Tuning a nanobody against AlpA

The starting design is a nanobody that sits against a mostly helical surface of its target, the prophage CP4-57 regulatory protein AlpA from Vibrionaceae. All structures and binding outcomes here come from computation, not experiment.

Target: MFLSSPQSSLLRSAQAASVLGVSKATLYKHIQMGILPASIKMGPGSVAWLESELDAVISARIAGYSESDIKELVSQITAQRKLSFKEAK

Starting nanobody: QVQLVESGGGLVQPGGSLRLSCAASGITGTINLAGWYRQAPGKQRELVARSLSADRTSYADSVKGRFTISRDNDKSTVYLQMNSLKPEDTAVYYCNILDYSYVDGSYSFSWGQGTQVTVSS

A model of the two together, with the target as the first chain:
Amino acid sequence: MFLSSPQSSLLRSAQAASVLGVSKATLYKHIQMGILPASIKMGPGSVAWLESELDAVISARIAGYSESDIKELVSQITAQRKLSFKEAK
Amino acid sequence: QVQLVESGGGLVQPGGSLRLSCAASGITGTINLAGWYRQAPGKQRELVARSLSADRTSYADSVKGRFTISRDNDKSTVYLQMNSLKPEDTAVYYCNILDYSYVDGSYSFSWGQGTQVTVSS
């Protein structure tokens, strides 16, 4: 019931697509549409997705939020990345 | 860890009003998503009301004009004001909240345990 998740996993594109149940092509298409969060740059030529961000979108979809609401959620998620960096000095 | 405590349910006569509260603890920011859902016996859980912000709210057609979702960020609490209650509104009402946890560095999409609302003569 109360399983503690000590940290959000970083996923590569194949893993991110798998968590979402889509192809890699669909993953990138949905990012372009603004209904999935973009990758995080981990270094030169290296990107990842935060599993908790993908899970948040999945949970919102299961809860019945519209595409318009999902776009706004993704915008909020993206904005939160900047706030987290500022607060984590 | 985010914990949700729901309150305000009970027995009420048709035409009456109730105010449900969903108090969140363990959150470290403005609530991103808030929603109220209900489940009557033998039925699937259905959306009642949801909020992305004060300006972005929506309602199921069956409750529009009668129910109002609102939030109080200072108290980390989400409300459902239910007016003109009908027997068809009888159900267990659940809240859910999506919030960013600075403690965990991740998003948490949490559900409450539910509160019973019974509308009968």

Numbering is sequential along each chain, not by an antibody scheme. The binder's CDR3 lays Leu98, Tyr100, Tyr107 and Phe109 along the target's helices. In CDR1, Asn32 hydrogen-bonds to target Gln76, and Leu33 meets target Tyr65 and Leu73. Arg50 in CDR2 forms a salt bridge with target Asp69, while framework Tyr37 hydrogen-bonds to the backbone of target Ala63.

Each mutant is built from and compared with the current lead, initially this design. Substitutions always refer to the binder.

Problem: Do Y100D and F109L compromise binding?

Solution: Yes, predicted binding is severely compromised. In the current lead, Tyr100 rests against target Gln80 and hydrogen-bonds to Ser84, while Phe109 covers target Ser59 and Ala63. The mutant cannot be placed reliably, perhaps because both replacements are too small to do these jobs.

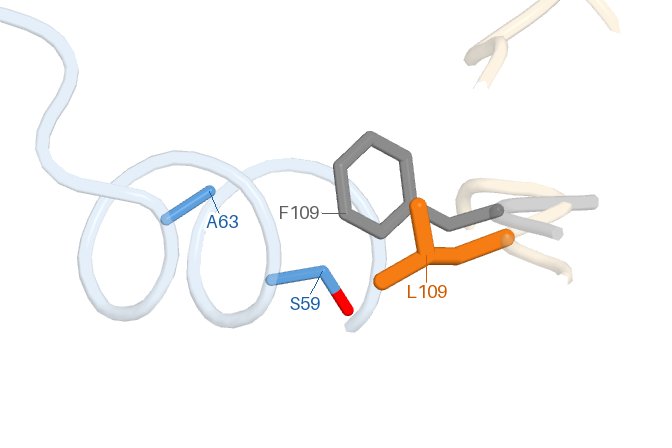
F109L overlaid on the earlier pose near target Ser59 and Ala63, with the old side chain gray, the new one orange and target residues blue. The close-ups each come from a single predicted structure, whose polar contacts are dashed; the text counts only contacts that most of the models share.

Problem: What verdict would you give R50Q with Y107F?

Solution: Very unfavourable; predicted binding drops sharply. Neutral glutamine cannot keep the salt bridge to target Asp69. Phenylalanine removes the hydroxyl from a ring lying against target Glu53, Ala56, Ile77 and Gln80. With no dependable pose, either could be responsible.

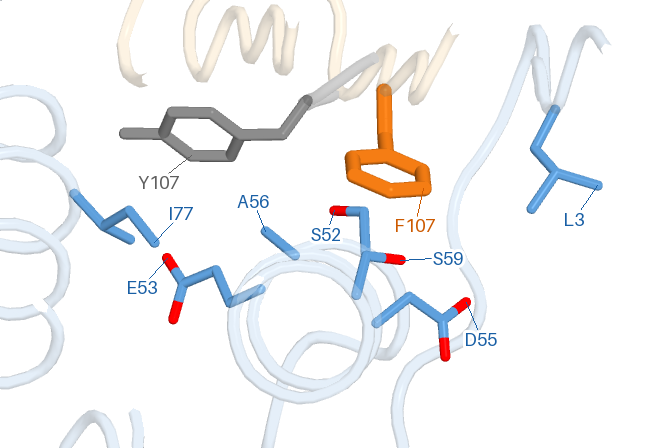
Y107F among target residues including Glu53, Ala56 and Ile77.

Problem: Which direction does binding move with L98I and Y107W?

Solution: Upward, by prediction, and this mutant becomes the current lead. Position 98 keeps target Leu73 and trades Ala56 for Tyr65. Trp107 keeps target Glu53, Ile77 and Gln80, leaves Ala56, and adds Gln76 and a backbone hydrogen bond with Ser52. The larger ring may span the helices better, though the two substitutions share the credit.

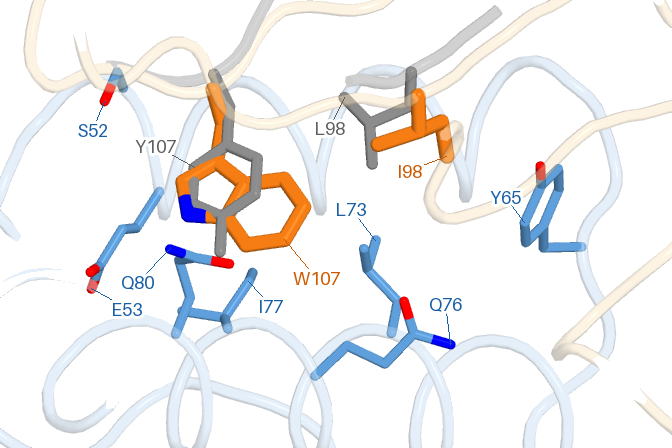
Y107W and L98I with target Ser52, Glu53, Tyr65, Leu73 and Ile77.

Problem: What is the expected outcome of L33M, R50E and S53N?

Solution: Binding is likely impaired relative to the current lead. Arg50 pairs with target Asp69 and hydrogen-bonds to the Gly64 backbone, whereas Glu50 puts a negative charge beside that aspartate, making repulsion a plausible cause. Met33 retains target Tyr65 and Leu73 and adds Asp69. Position 53 remains peripheral.

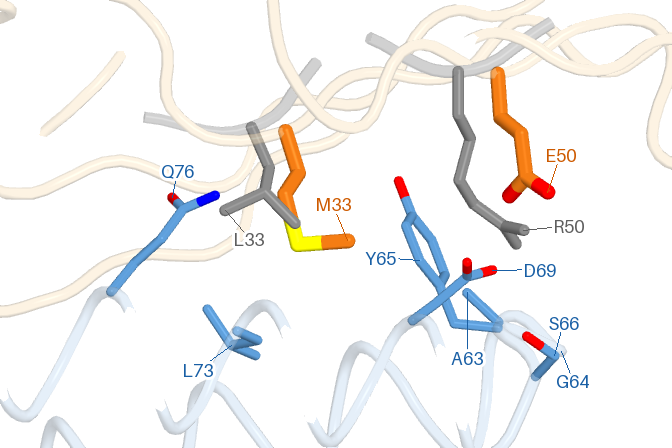
L33M and R50E near target Gly64, Tyr65, Asp69 and Leu73.

Problem: How do Y100D, Y102L and F109H affect binding strength?

Solution: Predicted strength decreases greatly, and the pose becomes uncertain. Aspartate again removes the ring that reaches target Gln80 and Ser84. Histidine brings polarity where Phe109 covers target Ser59, Ala60 and Ala63, a patch that probably prefers a nonpolar partner. Tyr102 only grazes target Glu87, so it has less to lose.

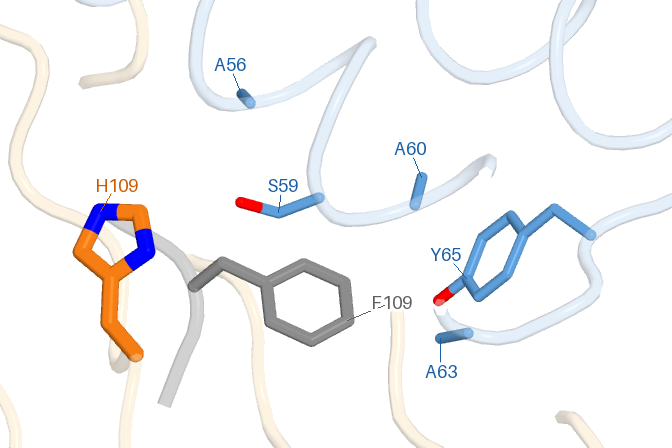
F109H overlaid on the earlier pose beside target Ser59, Ala60 and Ala63.

Problem: Tell me if R50G, L52A and Y102F compromise binding.

Solution: Yes, modelled binding weakens, with no trustworthy placement. Glycine gives up Arg50's interactions with target Gly64, Tyr65 and Asp69, and alanine shortens Leu52, which also leans on Asp69. Stripping CDR2 in this way seems a likelier cause than removing the hydroxyl from peripheral Tyr102.

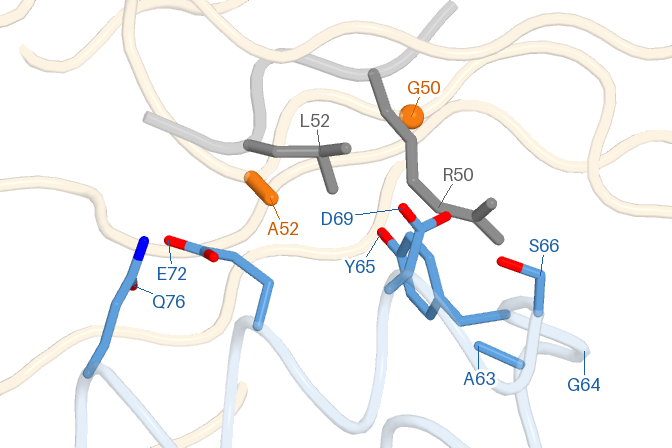
L52A and R50G near target Tyr65, Asp69 and Gln76.

Problem: What is your verdict on N32I, L52T and Y100L?

Solution: Strongly unfavourable; computed binding falls far, leaving no clear pose. Isoleucine and leucine cannot make the side-chain hydrogen bonds of Asn32 to target Gln76 and Tyr100 to target Ser84. Threonine also offers target Asp69 less surface than Leu52 does. Any of these losses may matter.

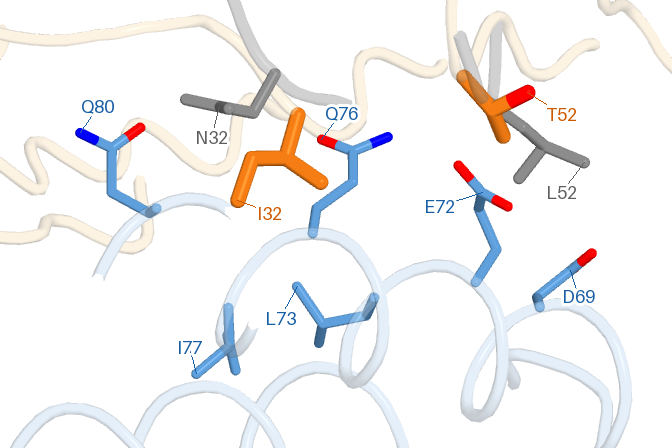
L52T and N32I overlaid on the earlier pose near target Asp69, Glu72 and Gln76.

Problem: Which way does binding move with L33M and G35S?

Solution: Upward in the model, so both enter the current lead. Flexible Met33 keeps target Tyr65 and Leu73 and extends to Glu72. Ser35 brushes Tyr65 where glycine has no lasting contact. This fuller coverage may outweigh the loss of Arg50's hydrogen bond to target Gly64. It also suggests that L33M was not the trouble in the R50E mutant.

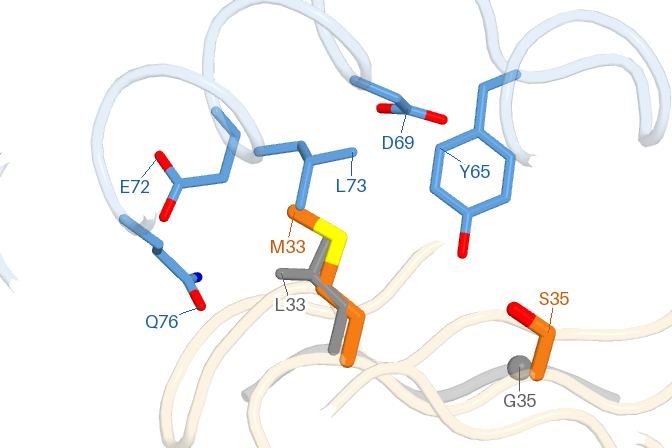
L33M and G35S beside target Tyr65, Glu72 and Leu73.

Problem: Report the expected outcome of S35R with F109Y.

Solution: Binding is likely much impaired, and no convincing pose emerges. Arginine may be too bulky for Ser35's spot beside target Tyr65. Tyrosine adds a hydroxyl where Phe109 meets target Ser59, Ala60 and Ala63, and that group could be hard to accommodate.

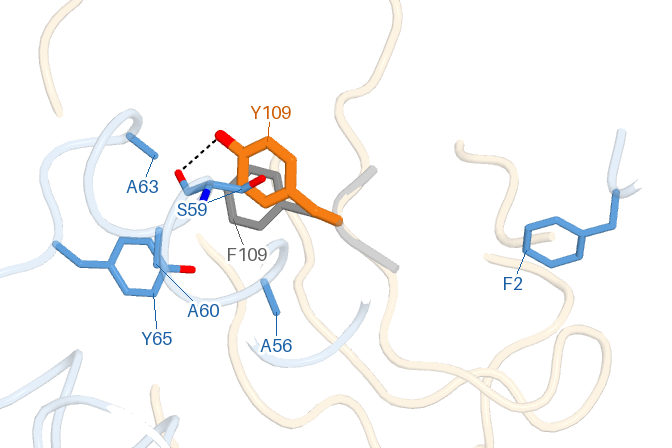
F109Y near target Ser59, Ala60, Ala63 and Tyr65.

Problem: Identify the impact of N32S, D104S and G105R on binding strength.

Solution: Predicted strength decreases steeply. Position 32 slips from a hydrogen bond with target Gln76 to a faint touch. Ser104 loses the aspartate's light contact with target Ser5, and position 105 stays unengaged. Elsewhere, Trp107 stops resting against target Ser52, while Ser35 gains a hydrogen bond to target Tyr65. These modest shifts do not explain so large a drop.

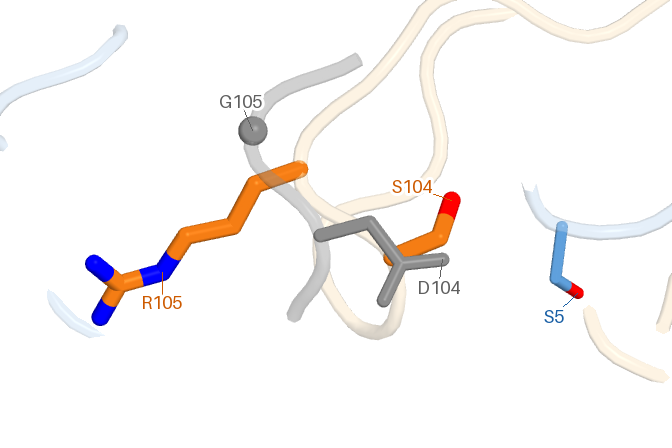
D104S and G105R with target Ser5.

Problem: Do S35G and W107F compromise binding?

Solution: Yes, heavily, according to the prediction, and the placement is unreliable. Gly35 merely restores what an earlier lead had, so suspicion falls on Phe107. Its smaller ring probably cannot match the tryptophan's reach across target Ser52, Glu53, Gln76, Ile77 and Gln80.

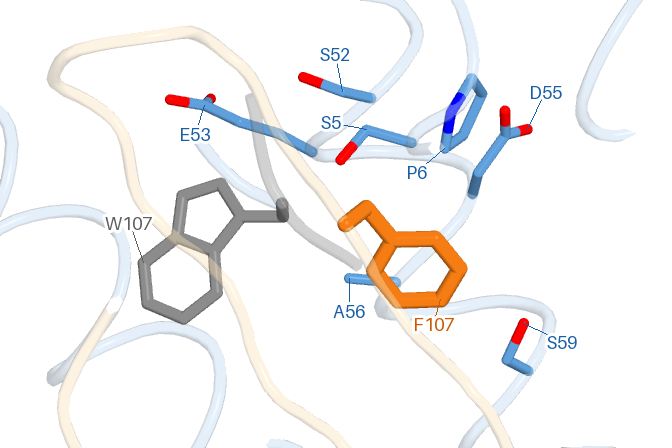
W107F near target Ser52, Glu53 and Ala56.

Problem: How would you judge M33R, I98W and W107R?

Solution: Very unfavourable; expected binding falls a long way. Met33 and Ile98 share the hydrophobic surface of target Tyr65 and Leu73, where a charge and a bulky ring may fit poorly. Arg107 also gives up the broad aromatic face against target Ile77. Without a settled pose, these remain inferences.

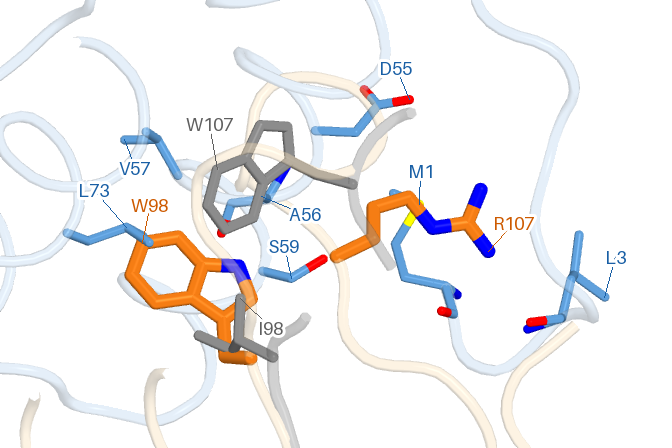
W107R and I98W overlaid on the earlier pose near target Asp55, Ala56 and Leu73.

Problem: In which direction do Y100L and S106T move binding?

Solution: Far downward in the model, with no credible pose. Ser106 only skims target Ser8 and Ser52, and threonine is a conservative replacement. The likelier cause is Leu100, which stays hydrophobic but lacks the tyrosine's ring against target Gln80 and its hydroxyl for Ser84.

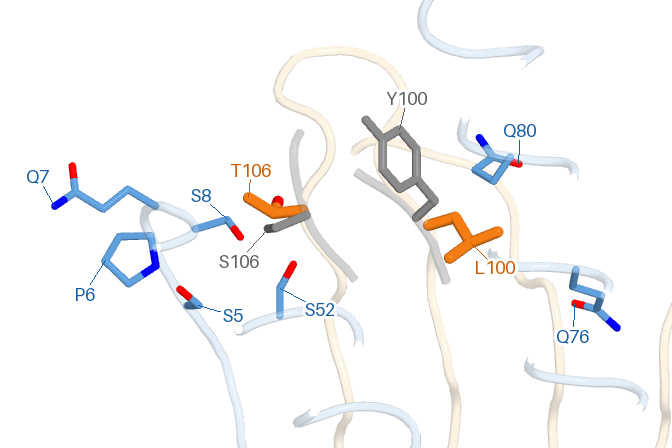
Y100L and S106T near target Ser8, Ser52 and Gln80.

Problem: What outcome is expected from M33V, S35Y and Y100D?

Solution: Binding is likely far below the current lead's, and the pose is unresolved. Valine has less reach than Met33 toward target Tyr65, Glu72 and Leu73, and Tyr35 may crowd target Tyr65. Tyr100's hold on target Gln80 and Ser84 is also removed again, so blame cannot be divided.

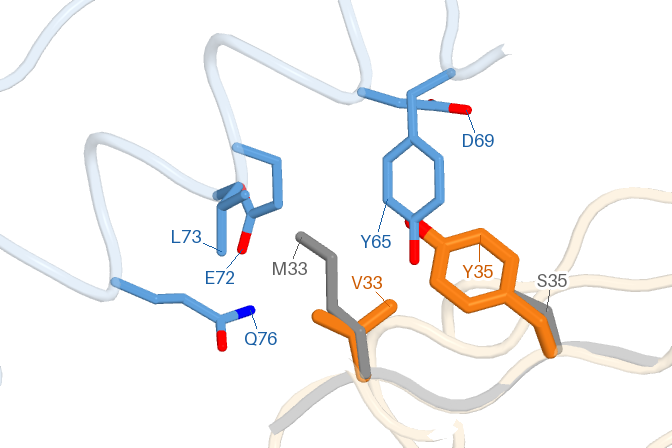
M33V and S35Y overlaid on the earlier pose near target Tyr65, Glu72 and Leu73.

Problem: What impact do S58E, D99S and G105R have on binding strength?

Solution: Predicted strength increases, and all three join the current lead. None of these positions starts with a stable contact. Ser99 still has none, Arg105 grazes target Ser84, and Glu58 brings a like charge near target Asp69. The gain may therefore be indirect, since binder Arg56 now forms a salt bridge with Asp69 and Ser35 hydrogen-bonds to target Tyr65.

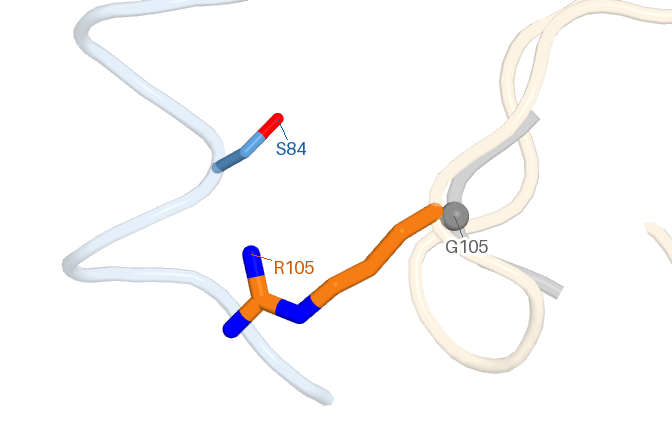
G105R beside target Ser84.

Problem: Tell me if T28D, N32S and R56I compromise binding.

Solution: They don't; predicted binding strengthens, giving a new current lead. Position 28 makes no lasting contact either way, and Ser32 this time keeps the hydrogen bond to target Gln76. Ile56 forfeits the salt bridge to target Asp69, and Tyr102 loses a hydrogen bond to target Gln80. Target Tyr65, however, gains a hydrogen bond from Asn96 and contact with Phe109, which may compensate. With N32S and G105R both now in improved mutants, D104S becomes the suspect in their earlier shared setback, although their surroundings differ.

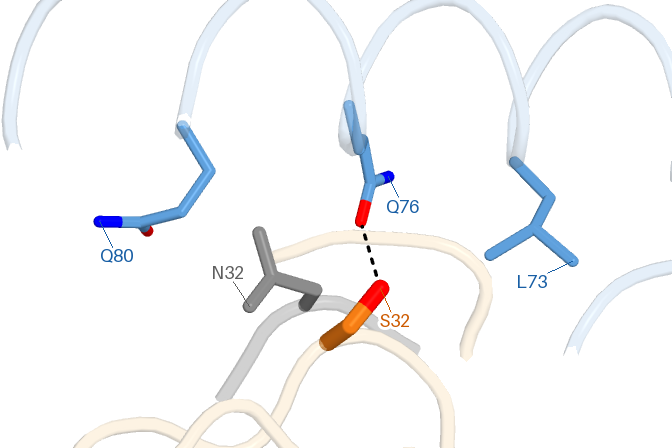
N32S near target Leu73, Gln76 and Gln80.

This mutant is the best overall, with a confidently modelled interface and far better predicted binding than the start. It carries T28D, N32S, L33M, G35S, R56I, S58E, L98I, D99S, G105R and Y107W.

Final nanobody: QVQLVESGGGLVQPGGSLRLSCAASGIDGTISMASWYRQAPGKQRELVARSLSADITEYADSVKGRFTISRDNDKSTVYLQMNSLKPEDTAVYYCNIISYSYVDRSWSFSWGQGTQVTVSS

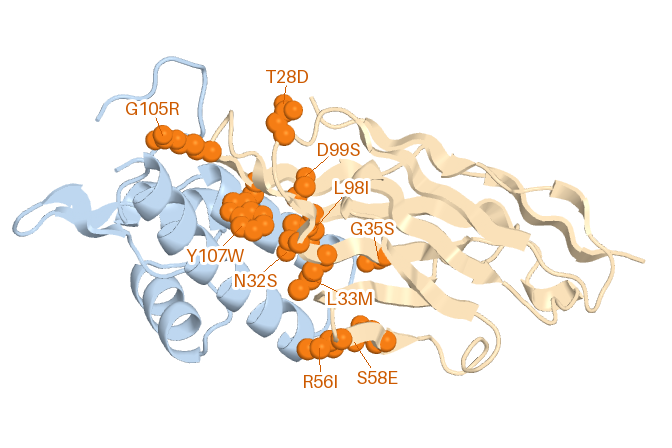
The final complex, with the target pale blue, the binder pale orange and side chains that differ from the start as orange spheres.

The predictions favor a binder that surrounds target Tyr65 and Leu73, using hydrophobic Met33 and Ile98, with Ser35 and Asn96 hydrogen-bonding to the tyrosine. They also favor three aromatic anchors: Tyr100 at target Gln80 and Ser84, Trp107 across target Glu53 and Ile77, and Phe109 over target Ala60 and Ala63. Around these, Arg50 supplies a positive charge for target Asp69, Leu52 rests beside it, a small polar residue at 32 bonds to target Gln76, and Tyr37 holds the target's Ala63 backbone.

They disfavor shrinking the anchors, adding polarity at 109, removing the charge at 50 and placing bulky residues at 35. Asp104, which ends up against target Gln7, may also be worth keeping. Because every mutant combines substitutions, these preferences are inferred patterns rather than isolated effects.